Researcher: The target is NirD, the small subunit of a gammaproteobacterial nitrite reductase: MSQLAYALENQPEIQQQPVLLCQQQDLVPYSGVAARFAEHAIALFYLPGKEVELYGVSHIDPASGAPVMAHGLLGESKGAFYIAAPLHKQQYQLSDGQCLSDSTLKLQVFNVQLQHGQVWLLPPME

The starting binder is a nanobody, numbered sequentially along its chain: QVQLVESGGGLVQPGRSLRLSCAASGYSVSNYMMAWYRQAPGKQRELVASIFIDGSTDYADSVKGRFTISRDNGKNTVYLQMNSLKPEDTAVYYCNVDGRDYWGQGTQVTVSS

This is the structural model for those sequences.
Amino acid sequence: MSQLAYALENQPEIQQQPVLLCQQQDLVPYSGVAARFAEHAIALFYLPGKEVELYGVSHIDPASGAPVMAHGLLGESKGAFYIAAPLHKQQYQLSDGQCLSDSTLKLQVFNVQLQHGQVWLLPPME
Amino acid sequence: QVQLVESGGGLVQPGRSLRLSCAASGYSVSNYMMAWYRQAPGKQRELVASIFIDGSTDYADSVKGRFTISRDNGKNTVYLQMNSLKPEDTAVYYCNVDGRDYWGQGTQVTVSS
């Protein structure tokens, strides 16, 4: 048993269970709502009627470092959704966080789901 | 790695019961929505039953009152209790995590006299 293995097992940032973030009624259709969990600020985008109805991404724009993504402009092209950051206008795909114009920038994506009127943040699989 | 293994299918007479099992590995079944789907020959895969994080359940109209989804967190397993089976329940049954495009081999249920 190594000191490294012990330190990795005690890292506090690994989420182990689902977290209830908010209720569906707290969301605004086709607009961003910011939520917090531990050190994370999460921008939630609610898209009722679409194949994927809820996306969660970091509220922190990786280009600027500012907590602004819930205020970004939502766009759709060919069924894919993206969000344009307010400050520097970088566009990030909501499904995977990839910046459309700069392959070195990526918005963190969170696994969020609506279940029976509740918005859950799910732990990572594996 | 995430793995889902279905079992418990078989050939049964109408009106009988079967219990399907879905053993999961690589994650905890209590952390995600889990579901059973089925696919009959020549048809699209259809949702049969769901169990949500808070333990609540939903069922397709065709199986309400006959099928019960449940989970055993200690065994990391999801079940489908199928009572009063009908020939139209004949299908390959698949379990699924979180609606993801992860599909195993499934387990065949055949209801026939």

Where do they meet?

Modeller: On target strands carrying Q113, Q115, W120 and L122, and on neighbouring loops. The binder's CDR1 lies against target P18 and P123, CDR2 against Q115, H116 and W120, and CDR3 against Q113 and M125. All structures and outcomes here are computed, not measured.

Researcher: Could G26K and N31E in CDR1, with F52S in CDR2, weaken the interaction?

Modeller: Yes, they likely weaken it. Originally, binder G26 hydrogen-bonds to target E126's backbone, N31 bonds to Q16's backbone and rests against P18 and P123, and F52 lies against Q115 and H116. The variant has no reliable pose, so its contacts are unknown.

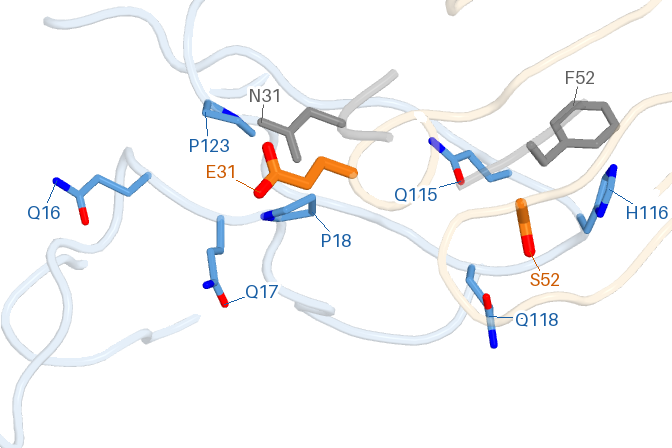
N31E and F52S near target Q16, P18, Q115 and H116, with old side chains gray, new ones orange and target residues blue. These views use one predicted model apiece and draw its polar contacts as dashes; the discussion ignores those that don't recur across predictions.

Researcher: How would you describe the impact of S30N, D54G and S56I?

Modeller: Negative, most likely. Binder S30 and D54 only graze the target, while S56 hydrogen-bonds to target H116. Isoleucine's side chain cannot make that bond, but placement is uncertain and no mutation can be singled out.

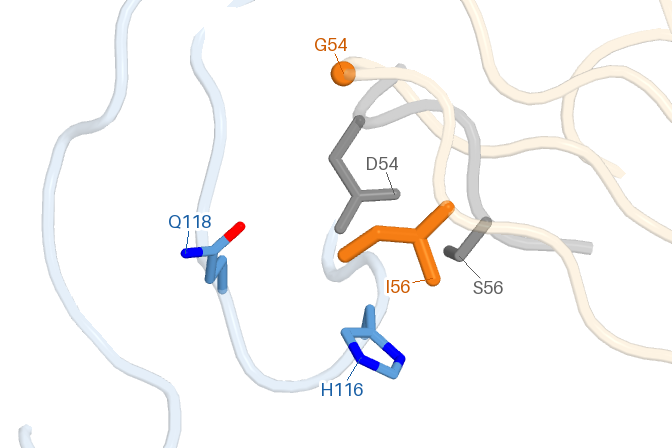
S56I and D54G near target H116 and Q118.

Researcher: Is binding better after G26H, N31Y and S56K?

Modeller: No, it's predicted to be worse. Larger side chains replace small hydrogen-bonding residues and may crowd the site, though no dependable pose emerges to show it.

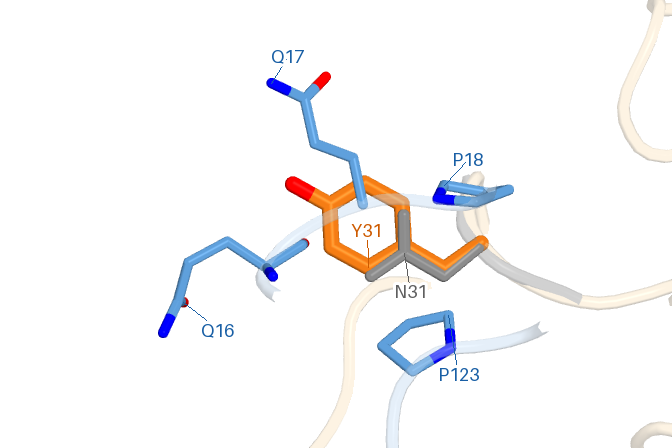
N31Y, overlaid on the earlier design's pose, near target Q16, P18 and P123.

Researcher: Does N31M alone improve affinity?

Modeller: No, predicted affinity drops. Methionine lacks the amide that suits target Q16's backbone, which may be why this variant cannot be placed with confidence.

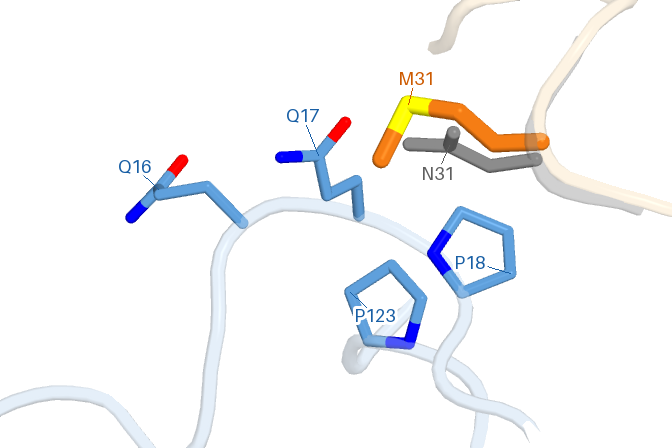
N31M near target Q16, P18 and P123.

Researcher: Is M33P, in CDR1, worth synthesizing for tighter binding?

Modeller: Yes, it's predicted to bind better and becomes the running best. The methionine only brushes target Q115, whereas proline sits against Q113, and binder I53 gains contact with target L122. Proline's ring may hold the loop in a shape that fits these strands.

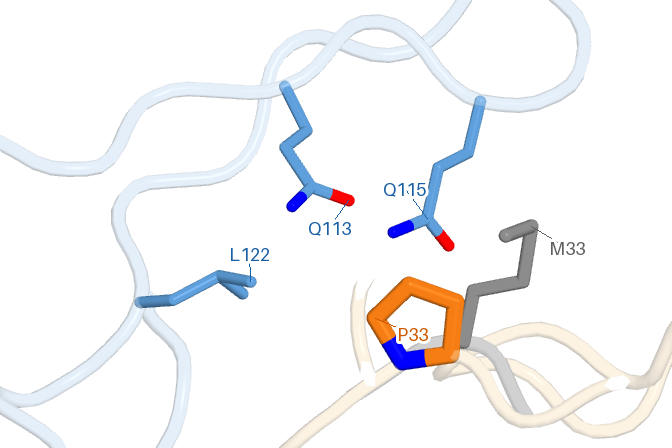
M33P near target Q113, Q115 and L122.

Researcher: Is the effect of Y27D with N31K positive, negative or null?

Modeller: Strongly negative in the prediction. Binder Y27 lightly touches target M125, and N31 lies by the prolines. Charges may suit these nonpolar neighbours poorly, but there is no trustworthy pose to check.

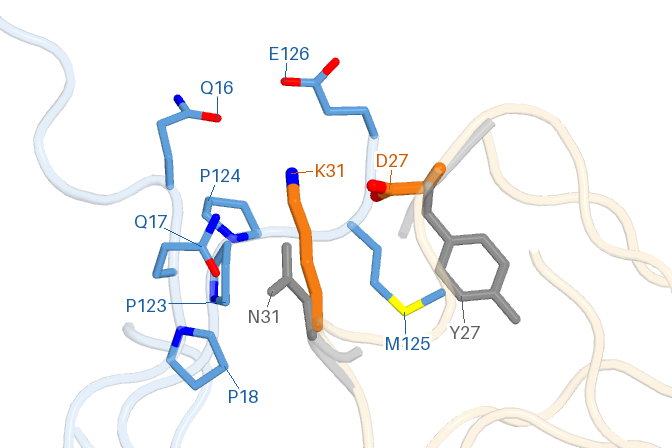
N31K and Y27D near target Q16, P18, P123 and M125.

Researcher: Could N31S, S56I and D58Y weaken the interaction?

Modeller: Yes, likely by a lot. Binder S56 and D58 both hydrogen-bond to target H116 in the running best, so this disturbs that patch and the Q16 contact together. The new arrangement is unresolved.

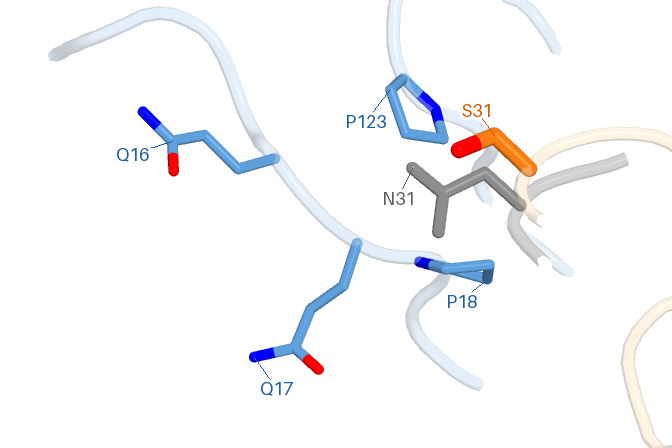
N31S near target Q16, P18 and P123.

Researcher: What impact do Y27W and T57L have?

Modeller: Negligible, most likely, so neither is kept. Tryptophan lies more fully against target M125 than tyrosine does, while leucine loses threonine's faint contact with target H116. The changes may be minor, or may cancel.

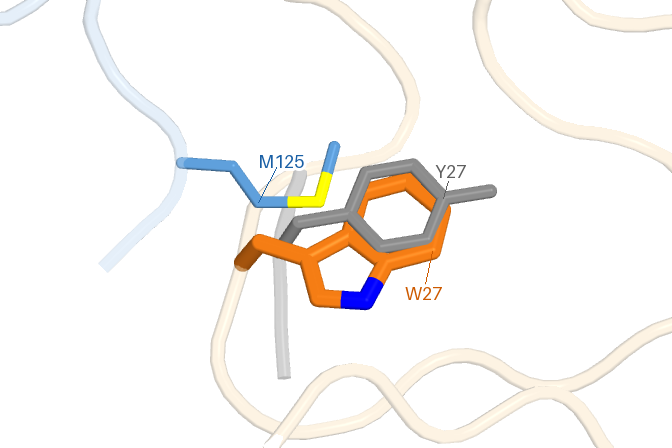
Y27W beside target M125.

Researcher: Is binding better after I53T, in CDR2?

Modeller: Better, yes, by prediction, and it joins the running best. Threonine keeps isoleucine's contacts with target P18 and W120 and its backbone bond to Q115. It gives up packing against L122 and Q115 but adds a hydrogen bond to Q115. A methyl beside a hydroxyl seems to suit this partly polar spot.

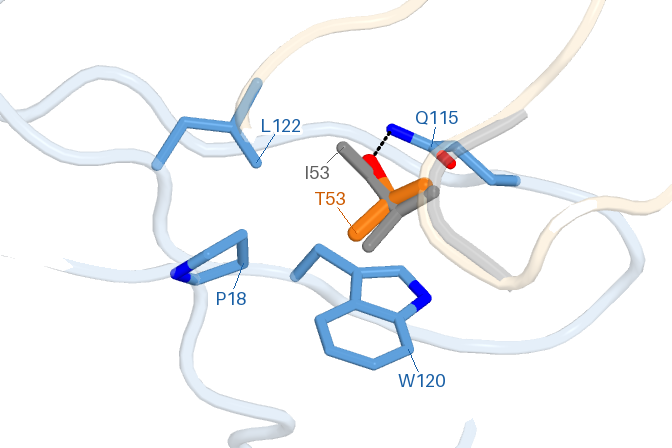
I53T among target P18, Q115, W120 and L122.

Researcher: Does N31M with D98N, in CDR3, improve affinity?

Modeller: No, predicted affinity drops sharply. The pair removes the amide bonded to target Q16 and neutralizes the aspartate bonded to target Q113. No convincing pose shows which matters more.

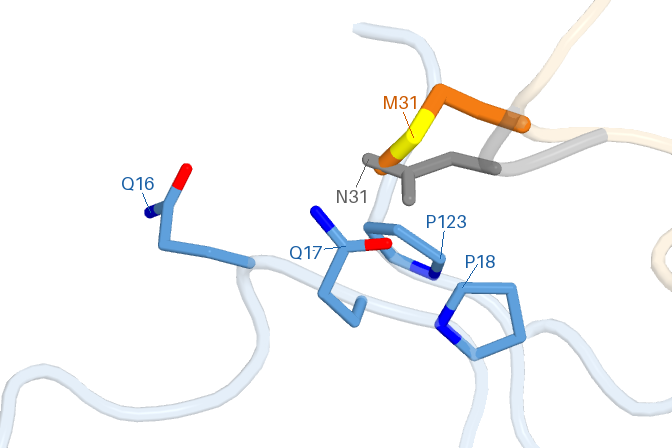
N31M near target Q16, P18 and P123.

Researcher: Is a variant with N31Y, P33H and F52N worth making?

Modeller: No, it probably binds far worse. It replaces the proline against target Q113, the aromatic ring against Q115 and H116, and the amide at Q16. With placement uncertain, their shares can't be separated.

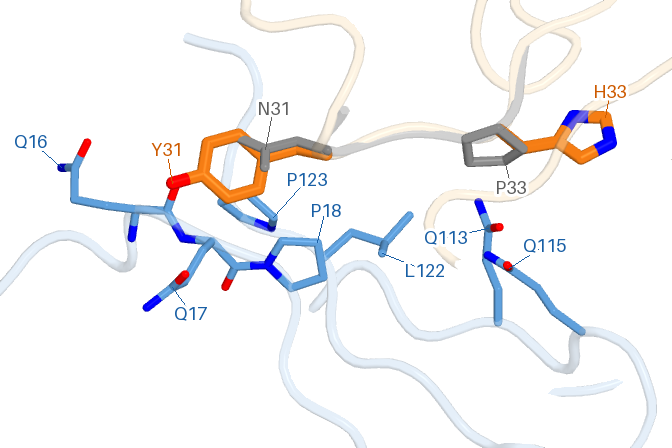
N31Y and P33H, overlaid on the earlier design's pose, near target P18, Q113 and Q115.

Researcher: Is the effect of D58G positive, negative or null?

Modeller: Negative, as modelled. Aspartate hydrogen-bonds to target H116, while glycine makes no lasting contact. Binder F52 also comes away from target Q115, suggesting D58 helps seat CDR2.

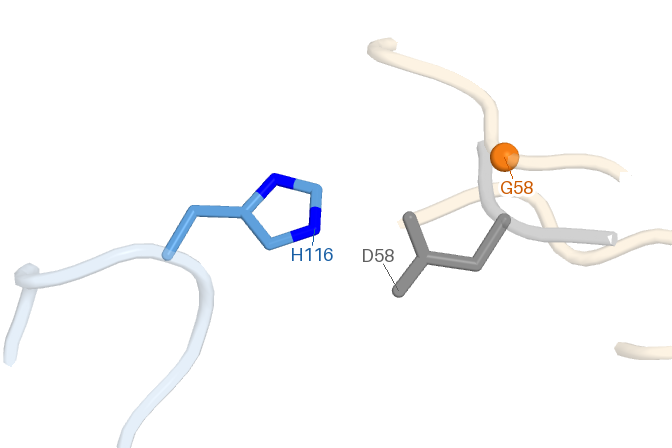
D58G beside target H116.

Researcher: Could N31G weaken the interaction?

Modeller: Yes, it likely does. Glycine loses the bond to target Q16 and only skims P18 and L122. Binder Y32 also loses its bond to target M125's backbone, so the side chain at 31 may support its neighbour.

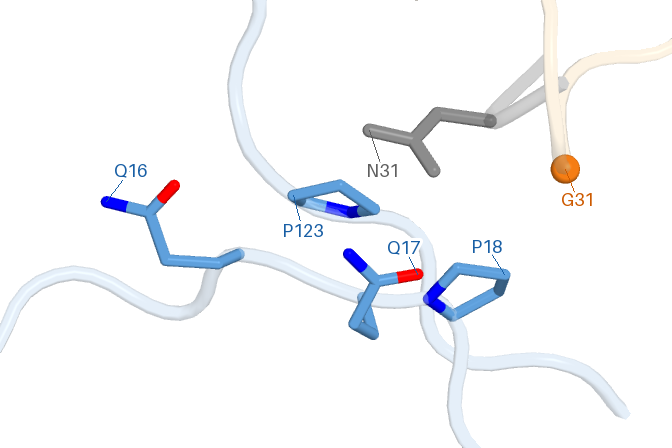
N31G near target Q16, P18 and P123.

Researcher: How would you describe the impact of N31M, D98N and G99S?

Modeller: Positive, most likely, and all three enter the running best. Binder M31 retains only the contact with target P18. Binder N98 bonds to target N111 as well as Q113 and lies against M125, while S99 bonds to Q113, where glycine had no steady contact. Binder P33 gains target Q115, and R100 trades M125 for a salt bridge with target E51, although Y32 loses its bonds to the P124 and M125 backbone.

Without G99S, the same pair is predicted to be far worse, so serine makes the difference here, perhaps by steadying CDR3.

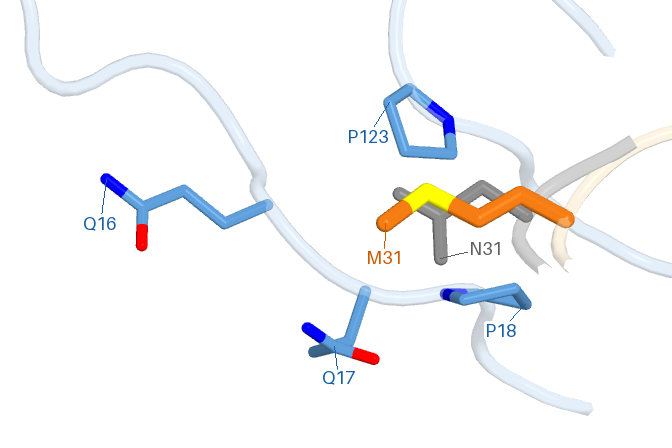
N31M near target Q16, P18 and P123.

Researcher: Is binding better after D54K, in CDR2?

Modeller: No, it's predicted to be far worse. Aspartate just grazes target Q118 and W120. Lysine settles against W120 while binder T53 loses that contact. Displacing T53 or reversing the charge could be the cost.

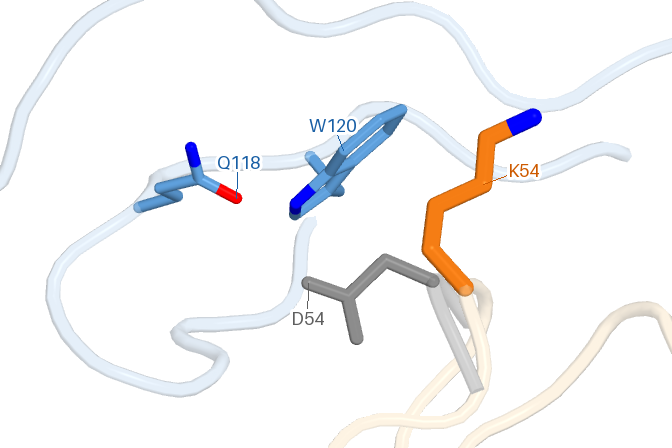
D54K near target Q118 and W120.

Researcher: Do M34Q, in CDR1, and S99N improve affinity?

Modeller: Yes, predicted affinity improves, and both are kept. Binder position 34 has no steady target contact either way. Asparagine only brushes target Q113, losing serine's bond, and binder R100 swaps its salt bridge for a bond to target E51's backbone. These contacts don't explain the gain, and neither mutation is isolated.

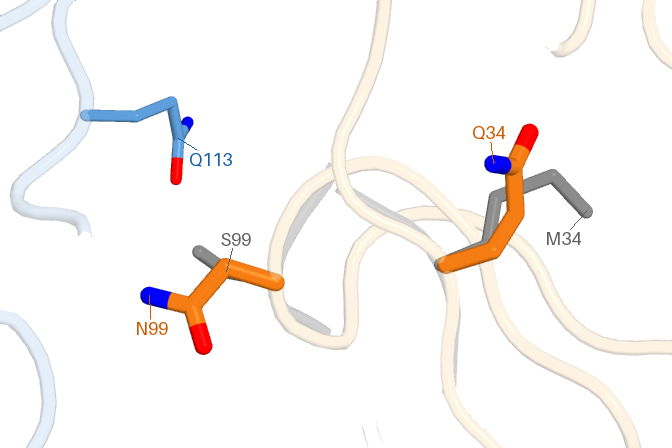
S99N and M34Q, with target Q113.

Researcher: Which design comes out best overall?

Modeller: That one, carrying N31M, M33P, M34Q, I53T, D98N and G99N relative to the start. It has a confidently modelled interface and far better predicted binding: QVQLVESGGGLVQPGRSLRLSCAASGYSVSMYPQAWYRQAPGKQRELVASIFTDGSTDYADSVKGRFTISRDNGKNTVYLQMNSLKPEDTAVYYCNVNNRDYWGQGTQVTVSS

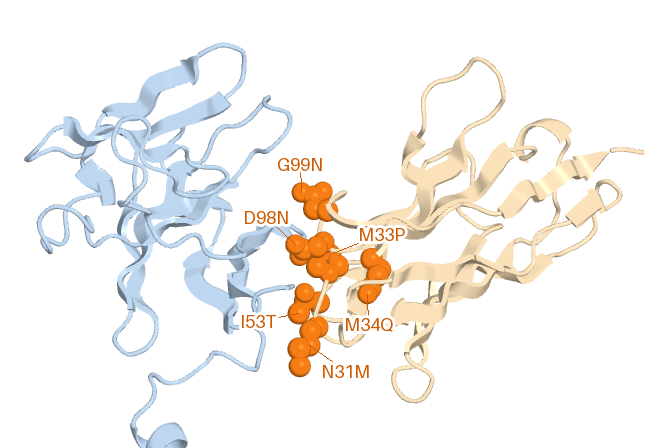
The final complex, with the target pale blue, the binder pale orange and side chains that differ from the start as orange spheres.

Researcher: What does this target want from a binder?

Modeller: The predictions favor nonpolar contact with its exposed hydrophobic residues and hydrogen bonds nearby. Binder Y32 covers target L122, P123 and M125, with V2, Y27, V97 and Y102 also around M125. At target Q115 and W120, they favor proline at binder 33 and a small, partly polar threonine at 53. Target H116 is held by aromatic F52, with polar S56 and D58. In CDR3, N98 and R100 bond to target N111 and E51, and a small polar residue at 99 appears preferable to glycine.

They disfavor lysine at binder 54 and glycine at 31 or 58. Position 31 calls for caution, since replacing its asparagine is predicted to hurt in every round except when methionine arrives with both D98N and G99S.